The antibody covers a mixed surface on a DUF2188 domain-containing protein from Burkholderiaceae: two strands joined by an acidic turn, a neighboring loop with aromatic and aliphatic side chains, and part of a helix bearing glutamate and histidine. All structures here are computed, and outcomes reflect predicted interface quality, not measured affinity.

Target: MTTIYFVKTGAHYLCPGEDGDVGITPSIEEAGHFLSYEEAERAAREHADPGYQIITTILEQGPLGKA

Starting antibody Fv: VH: QVQLVQSGAEVKKPGSSVKVSCKASGGTLSNSAISWVRQAPGQGLEWMGWIIAINGKTNYAQKFQGRVIITADESSNTAYMELNSLKSEDTAVYYCAKGPSINFGGRPYYYLRVLDIWGQGTMVTVSS VL: DIVLTQTPLSLPVSLGDQASISCRSSQSLVNSFGRTNLHWYLQKPGQSPKLLIYKVSRRASGVPDRFSGSGSGTDFTLKISRVEAEDLGVYFCSQVGKGGLHTFGAGTKLELK

Structure prediction before any mutation:
């Protein structure tokens, strides 16, 4: 059971970008996840627009592919 | 907070080489991309290149390609810049500077677009 | 190659004045993600450069709100609403392009009249 975090900025999520930049994607499946709240918050302050959200999810207990 | 401490001033003759060190304290360089920037007396800033400390990948400004070697030693938490075939126009203060890193899924991703922490600078004087 | 042109090169002021520094790029600085990696650094006399503003308008940690950045595309401005003695020094704009390559403007010296 692993708690992971995403940074949501508007309708997008922070992700690895190109050429040493931080990108954004509308797809949570392509989003970059963080292993701590502190890392997610720091990234959000530096790369997301004001009003960002930190989305918390649990990786090992609820596979997204199974209903 | 991370601090970058550089080696002391050097006086060199034309044709020789210099190697400047940049040691991090209060954090690790392995999660960072480190750039070297120089400033000739009374002049502006000139970016020389960067290194990603953990894997040794580098990129150099075209002007310095073939003369500059940037390295990092993870065990000593130190980056180095070596400039070869020195000329009088290489007289400058040499700075190391780092950008922040982001860990996606526990893997560092090196943000190369800003330099938020700077070393104190190392004066290198090239004179005959 | 991208060229950054700063104006003025020297800006004499009195303490308490408003100051405005321009940075113009030879090409648009908007990247493929719609982001603009245009930054401002302050180098005080005898010191290393220090990050002041990043991504056009975002203040670095500890930077007072009298500093503001604005602009888009090719034209960018740094403003100081009321100059204090600690603000004196040389201001550099910079851009970062493909491959993480940095370019700096020539600098603007903010100095007392």
């Amino acid at each position: 059971m692993t708690t992971i975090y995403f940074v949501k900025t508007g309708a997008h999520y922070l992700c690895p970008g190109e050429d040493g930049d931080v990108g954004i994607t509308p797809s949570i499946e392509e989003a970059g996840h963080f292993l701590s709240y502190e890392e997610a918050e720091r990234a959000a302050r530096e790369h997301a627009d004001p009003g960002y959200q930190i989305i918390t999810t649990i990786l090992e207990q609820g596979p997204l592919g199974k209903a | 907070q991370v601090q970058l401490v550089q080696s002391g001033a050097e006086v060199k003759k034309p044709g020789s080489s210099v190697k400047v060190s940049c040691k991090a304290s209060g954090g690790t360089l392995s999660n960072s991309a480190i750039s070297w920037v120089r400033q000739a007396p009374g002049q502006g800033l000139e970016w020389m290149g960067w290194i990603i400390a953990i894997n040794g990948k580098t990129n150099y400004a075209q002007k310095f390609q073939g003369r500059v070697i940037i390295t990092a030693d993870e065990s000593s938490n130190t980056a180095y810049m070596e400039l070869n075939s020195l000329k009088s126009e290489d007289t400058a203060v040499y700075y190391c500077a780092k950008g922040p890193s982001i860990n996606f899924g526990g893997r560092p991703y090196y943000y190369l677009r800003v330099l938020d922490i700077w070393g104190q600078g190392t004066m290198v004087t090239v004179s005959s | 190659d991208i060229v950054l042109t700063q104006t003025p090169l020297s800006l004499p002021v009195s303490l308490g004045d408003q100051a405005s520094i321009s940075c113009r790029s030879s090409q648009s600085l908007v990247n493929s993600f719609g982001r603009t990696n245009l930054h401002w650094y302050l180098q005080k006399p005898g010191q290393s450069p220090k990050l002041l503003i990043y991504k056009v308008s975002r203040r670095a940690s500890g930077v007072p709100d009298r500093f503001s950045g604005s602009g888009s595309g090719t034209d960018f401005t740094l403003k100081i609403s009321r100059v204090e003695a600690e603000d004196l020094g040389v201001y550099f704009c910079s851009q970062v392009g493909k491959g993480g390559l940095h370019t700096f403007g020539a600098g603007t010296k903010l100095e007392l009249k």

Binder residues are marked HC (heavy chain) or LC (light chain); unmarked residues are the target's. Numbering is sequential along each chain. Each step mutates the best design so far, called the parent.

Step 1. How does HC Gly105→Tyr/Tyr109→Phe, in CDR-H3, compare with the starting design?

Result: Predicted binding is far stronger, and both mutations are kept. HC Tyr105 preserves the backbone hydrogen bond to His33 and adds a ring against His33, Leu35 and Leu64. HC Phe109 gives up hydrogen bonds to the Gly17 and Asp21 backbones, stays against Pro16, Gly20 and Asp21, and also reaches Val22. Broader packing is a plausible reason, but this step cannot divide the credit.

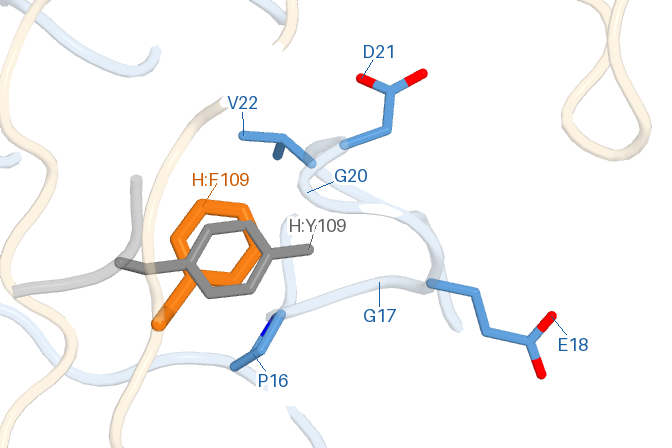
HC Tyr109→Phe beside target Pro16, Gly17 and Gly20 to Val22, with the old side chain gray, the new one orange and target residues blue. Only one of the repeated predictions is pictured each time, with dashes for its possible hydrogen bonds; the discussion ignores those that don't recur across predictions.

Step 2. What does HC Pro100→Asn do in CDR-H3?

Result: It scores below the parent and is dropped. Either residue only grazes Glu46, but HC Tyr111 loses its packing against Asp21, and HC Arg113 against Gly20. Proline's rigidity may help hold the loop in shape.

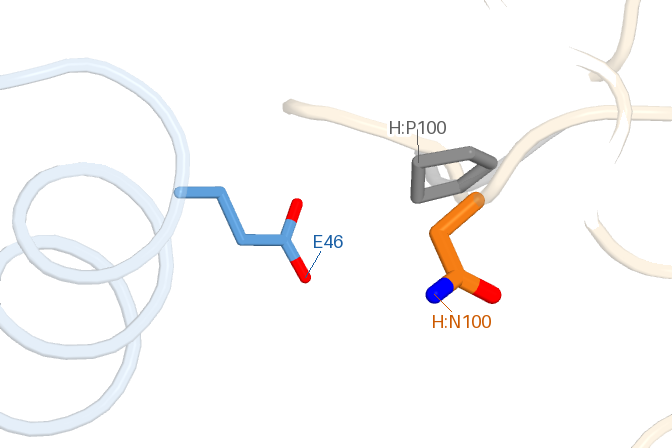
HC Pro100→Asn near target Glu46.

Step 3. How does HC Arg113→Tyr fare, further along that loop?

Result: The calculation strongly disfavors it, so arginine stays. Arginine forms a salt bridge with Asp21, hydrogen bonds to the Asp19 backbone and lies against Gly20 and Asp21. Tyrosine retains only the Asp21 packing, suggesting that a neutral ring cannot replace a flexible cation at this acidic turn.

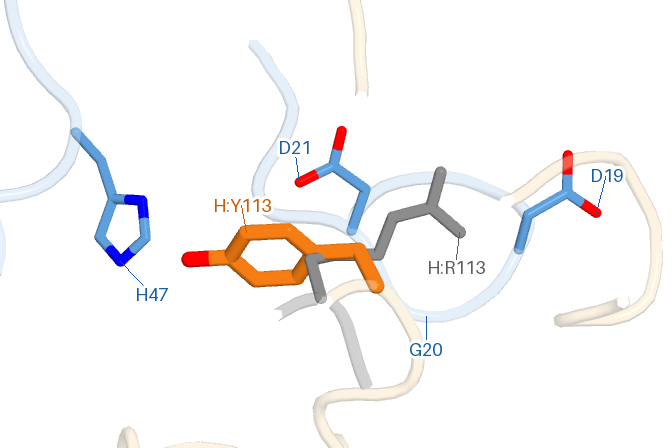
HC Arg113→Tyr with target Asp19, Gly20, Asp21 and His47.

Step 4. What follows from HC Phe104→Gly, also in CDR-H3?

Result: Predicted binding is much weaker, and the parent stands. The ring rests against Cys15, Pro16, Gly32 and Phe34, spanning a strand and the neighboring loop. Glycine cannot be placed reliably in the model; it probably leaves this patch uncovered and loosens CDR-H3.

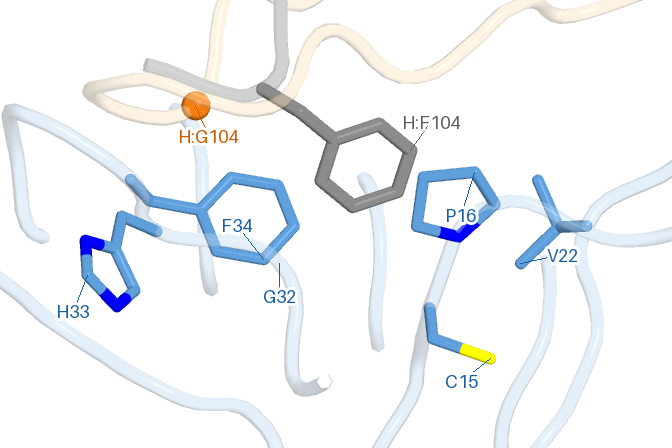
HC Phe104→Gly among target Cys15, Pro16, Gly32 and Phe34.

Step 5. Where does LC Phe33→Tyr, in CDR-L1, score?

Result: It scores above the parent and is carried forward. The ring keeps its contacts with Gly17 and Gly23, adds Ile24, and gains a hydrogen bond to the Glu18 backbone. The hydroxyl appears to find a polar partner without sacrificing packing.

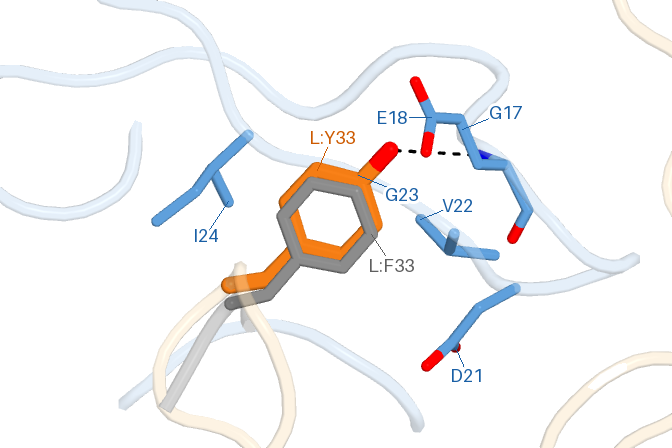
LC Phe33→Tyr beside target Gly17, Glu18, Gly23 and Ile24.

Step 6. What happens with LC Arg35→Phe/Arg58→Val, in CDR-L1 and CDR-L2 respectively?

Result: The pair is disfavored by the calculation and discarded. LC Arg35 makes a salt bridge to Asp21 and hydrogen bonds to the Val22 and His47 backbones, whereas phenylalanine merely brushes the area. LC Arg58 pairs with Asp49 and bonds to the backbone of Arg45, Glu46 and Ala48, whereas valine makes no lasting contact. Either loss of polar contacts could explain the decline.

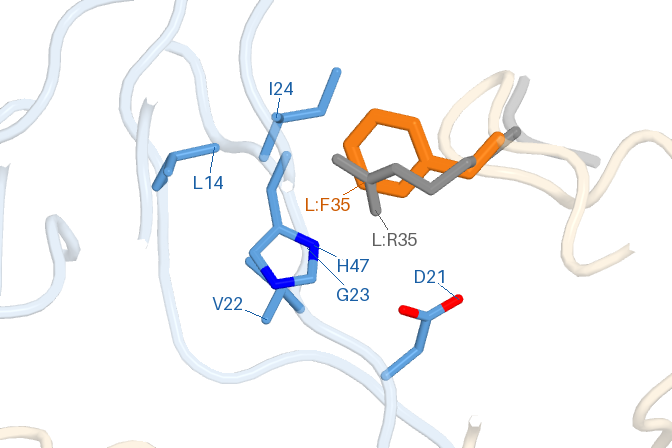
LC Arg35→Phe near target Asp21, Val22 and His47.

Step 7. How does the calculation treat HC Ser101→Asp, in CDR-H3?

Result: It is favored, and joins the parent. Neither residue holds a steady contact with the target, so direct contacts do not explain the gain. Elsewhere, LC Tyr54 gains a hydrogen bond to Glu46 and LC Tyr33 meets Asp21, while LC Arg58 loses its salt bridge to Asp49.

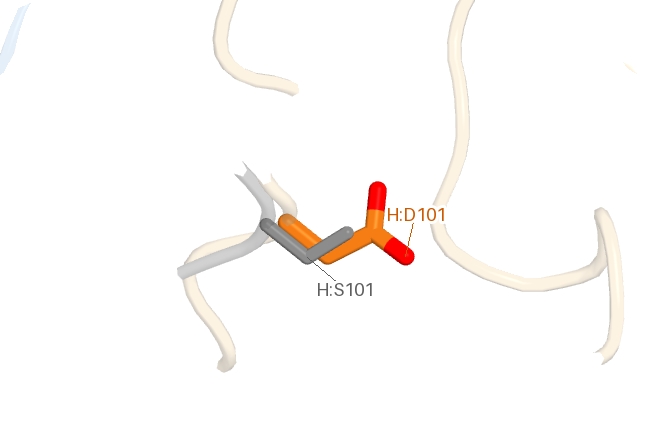
HC Ser101→Asp, with no target residue close enough to draw.

Step 8. What is the effect of nearby HC Asn103→Thr?

Result: Predicted binding is weaker, so asparagine remains. Both residues skim His33 and Phe34, but threonine no longer reaches Glu39, and the bond from LC Tyr54 to Glu46 disappears. These small changes leave the cause uncertain.

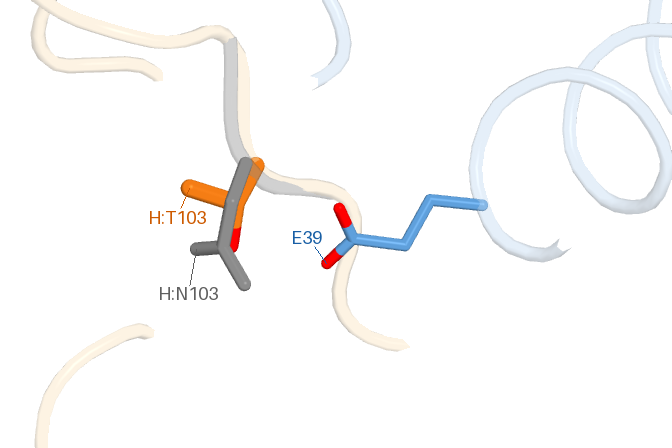
HC Asn103→Thr near target Glu39.

Step 9. How does the CDR-H3 pair HC Phe104→Tyr/Arg107→Phe perform?

Result: It scores far below the parent, and neither mutation is kept. HC Tyr104 retains the ring's packing and adds a hydrogen bond to the Cys15 backbone. HC Phe107 still meets Pro16 but lacks arginine's bond to the Glu30 backbone. The cost could come from burying a hydroxyl, losing the arginine, or both.

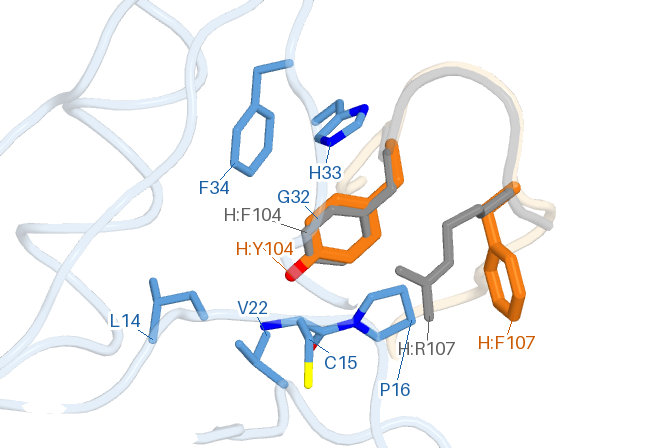
HC Phe104→Tyr/Arg107→Phe with target Cys15, Pro16, Gly32 and Phe34.

Step 10. What comes of HC Tyr105→Lys?

Result: The mutation is strongly disfavored by the calculation, and tyrosine stays. Lysine keeps the backbone bond to His33 and the contacts with His33 and Leu35, but loses Leu59. A broad ring probably suits these leucines better than a flexible, charged chain.

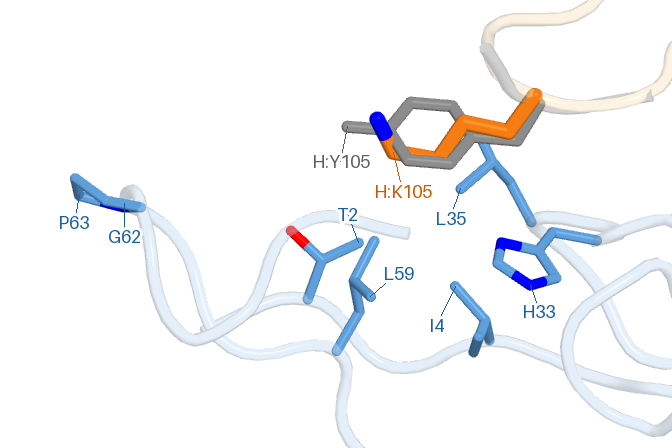
HC Tyr105→Lys beside target His33, Leu35 and Leu59.

Step 11. What if HC Phe109→Tyr restores the starting residue?

Result: Predicted binding becomes far weaker, so phenylalanine is retained. Tyrosine covers the same Pro16, Gly20, Asp21 and Val22 patch and even hydrogen bonds to the backbone from Gly20 to Val22. Those bonds may not repay the cost of stripping water from the hydroxyl. This reversal isolates one mutation from step 1 and shows that it matters in the current parent.

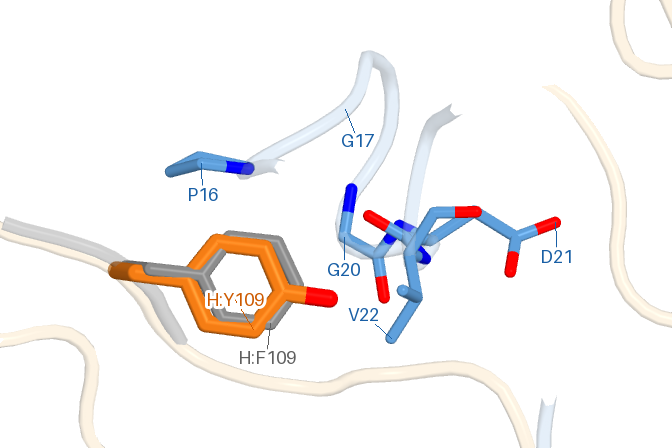
HC Phe109→Tyr with target Pro16 and Gly20 to Val22.

Step 12. How do HC Tyr110→Asn/LC Tyr33→Leu, in CDR-H3 and CDR-L1, fare together?

Result: They score far below the parent and are set aside. HC position 110 makes only glancing contact with Gly20 either way. LC Leu33 keeps Asp21 but loses Gly17, Val22, Gly23 and the bond to the Glu18 backbone. That is the more visible loss, though the HC mutation could also disturb CDR-H3, where HC Asp116 now sits near the like-charged Glu46.

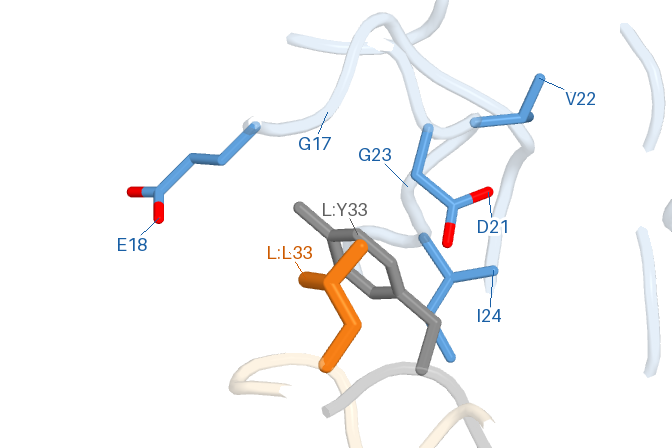
LC Tyr33→Leu near target Gly17, Glu18 and Asp21 to Gly23.

Step 13. What does HC Phe109→Met/LC Tyr54→Phe do, pairing CDR-H3 with a framework position?

Result: Predicted binding weakens, and the parent is unchanged. Methionine contacts the same residues as the ring it replaces. LC Phe54 still leans on Glu46 but has no hydroxyl to bond with it. The missing bond or methionine's flexibility could be responsible.

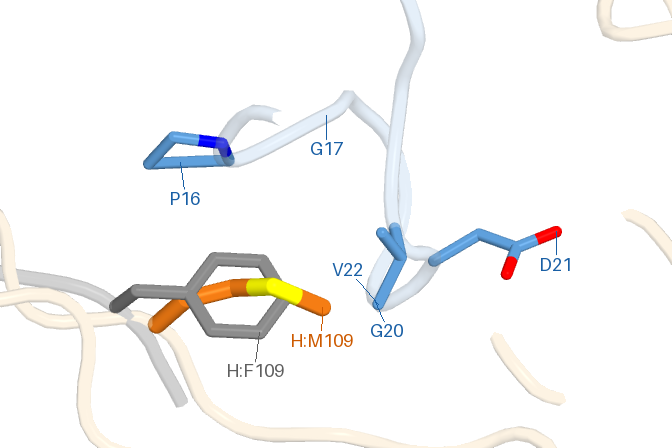
HC Phe109→Met beside target Pro16 and Gly20 to Val22.

Step 14. Where does HC Phe109→Ser score?

Result: It falls far below the parent and is dropped. Serine scarcely reaches Pro16 and gives up the packing against Gly20, Asp21 and Val22. Taken with tyrosine and methionine, this suggests that the site prefers bulk without a polar tip.

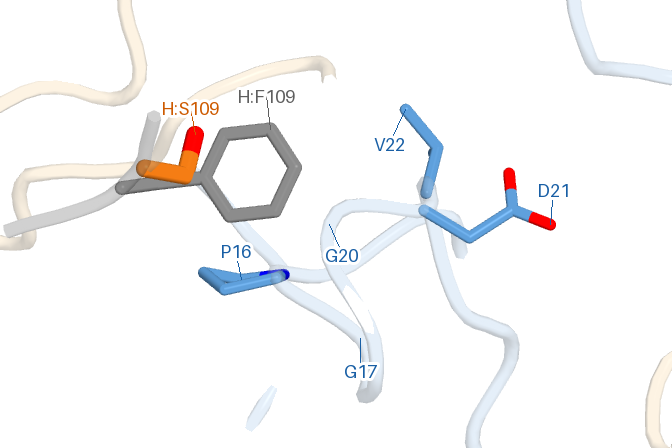
HC Phe109→Ser near target Pro16 and Gly20 to Val22.

Step 15. How does LC Tyr33→Asp compare with the parent?

Result: The calculation disfavors it heavily, and tyrosine remains. The ring's packing and its bond to the Glu18 backbone give way to faint contact with Gly23. LC Asn31 and LC Arg35 also lose their bonds to Asp21, although LC Lys55 gains a salt bridge there. Aspartate is probably both too short and poorly matched to the acidic turn.

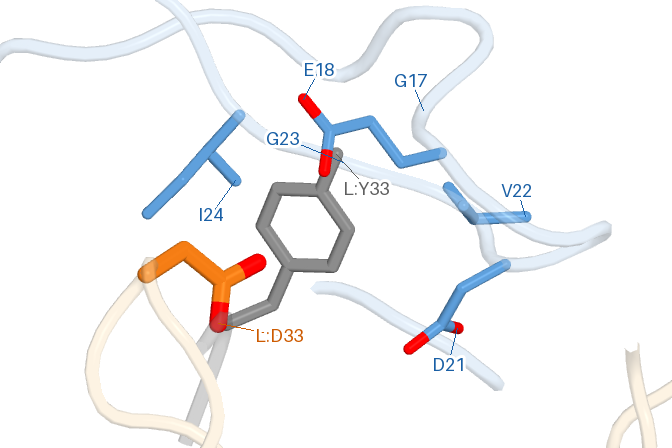
LC Tyr33→Asp with target Gly17, Glu18, Asp21 and Gly23.

The best design comes from step 7 and carries HC Ser101→Asp/Gly105→Tyr/Tyr109→Phe with LC Phe33→Tyr. Its predicted binding is far stronger than the starting design's, and its interface is modelled with confidence.

Final design: VH: QVQLVQSGAEVKKPGSSVKVSCKASGGTLSNSAISWVRQAPGQGLEWMGWIIAINGKTNYAQKFQGRVIITADESSNTAYMELNSLKSEDTAVYYCAKGPDINFYGRPFYYLRVLDIWGQGTMVTVSS VL: DIVLTQTPLSLPVSLGDQASISCRSSQSLVNSYGRTNLHWYLQKPGQSPKLLIYKVSRRASGVPDRFSGSGSGTDFTLKISRVEAEDLGVYFCSQVGKGGLHTFGAGTKLELK

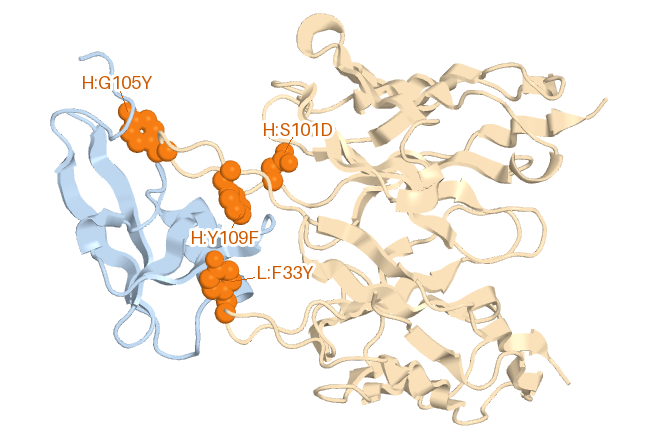
The whole final complex, with the target pale blue, the binder pale orange and side chains that differ from the start as orange spheres.

Against this target, the predictions favor aromatic rings matched to their surroundings. Phenylalanine is preferred at HC 104, between Pro16 and Phe34, and at HC 109, over Pro16 and Gly20 to Val22. Tyrosine is preferred at HC 105, against His33, Leu35 and Leu59, and at LC 33, where it covers Gly17 and Gly23 and bonds to the Glu18 backbone.

Around these rings, the predictions favor cations and hydrogen bond donors: HC Arg113 at the acidic turn and, on evidence from paired mutations only, LC Arg35 near Asp21, HC Arg107 near Glu30, and LC Tyr54 and LC Arg58 near Glu46. HC Pro100, HC Asp101 and HC Asn103 are preferred despite little direct contact. The calculations argue against shrinking the rings, replacing them with charged side chains, or adding a hydroxyl at HC 109, even though it makes extra hydrogen bonds there.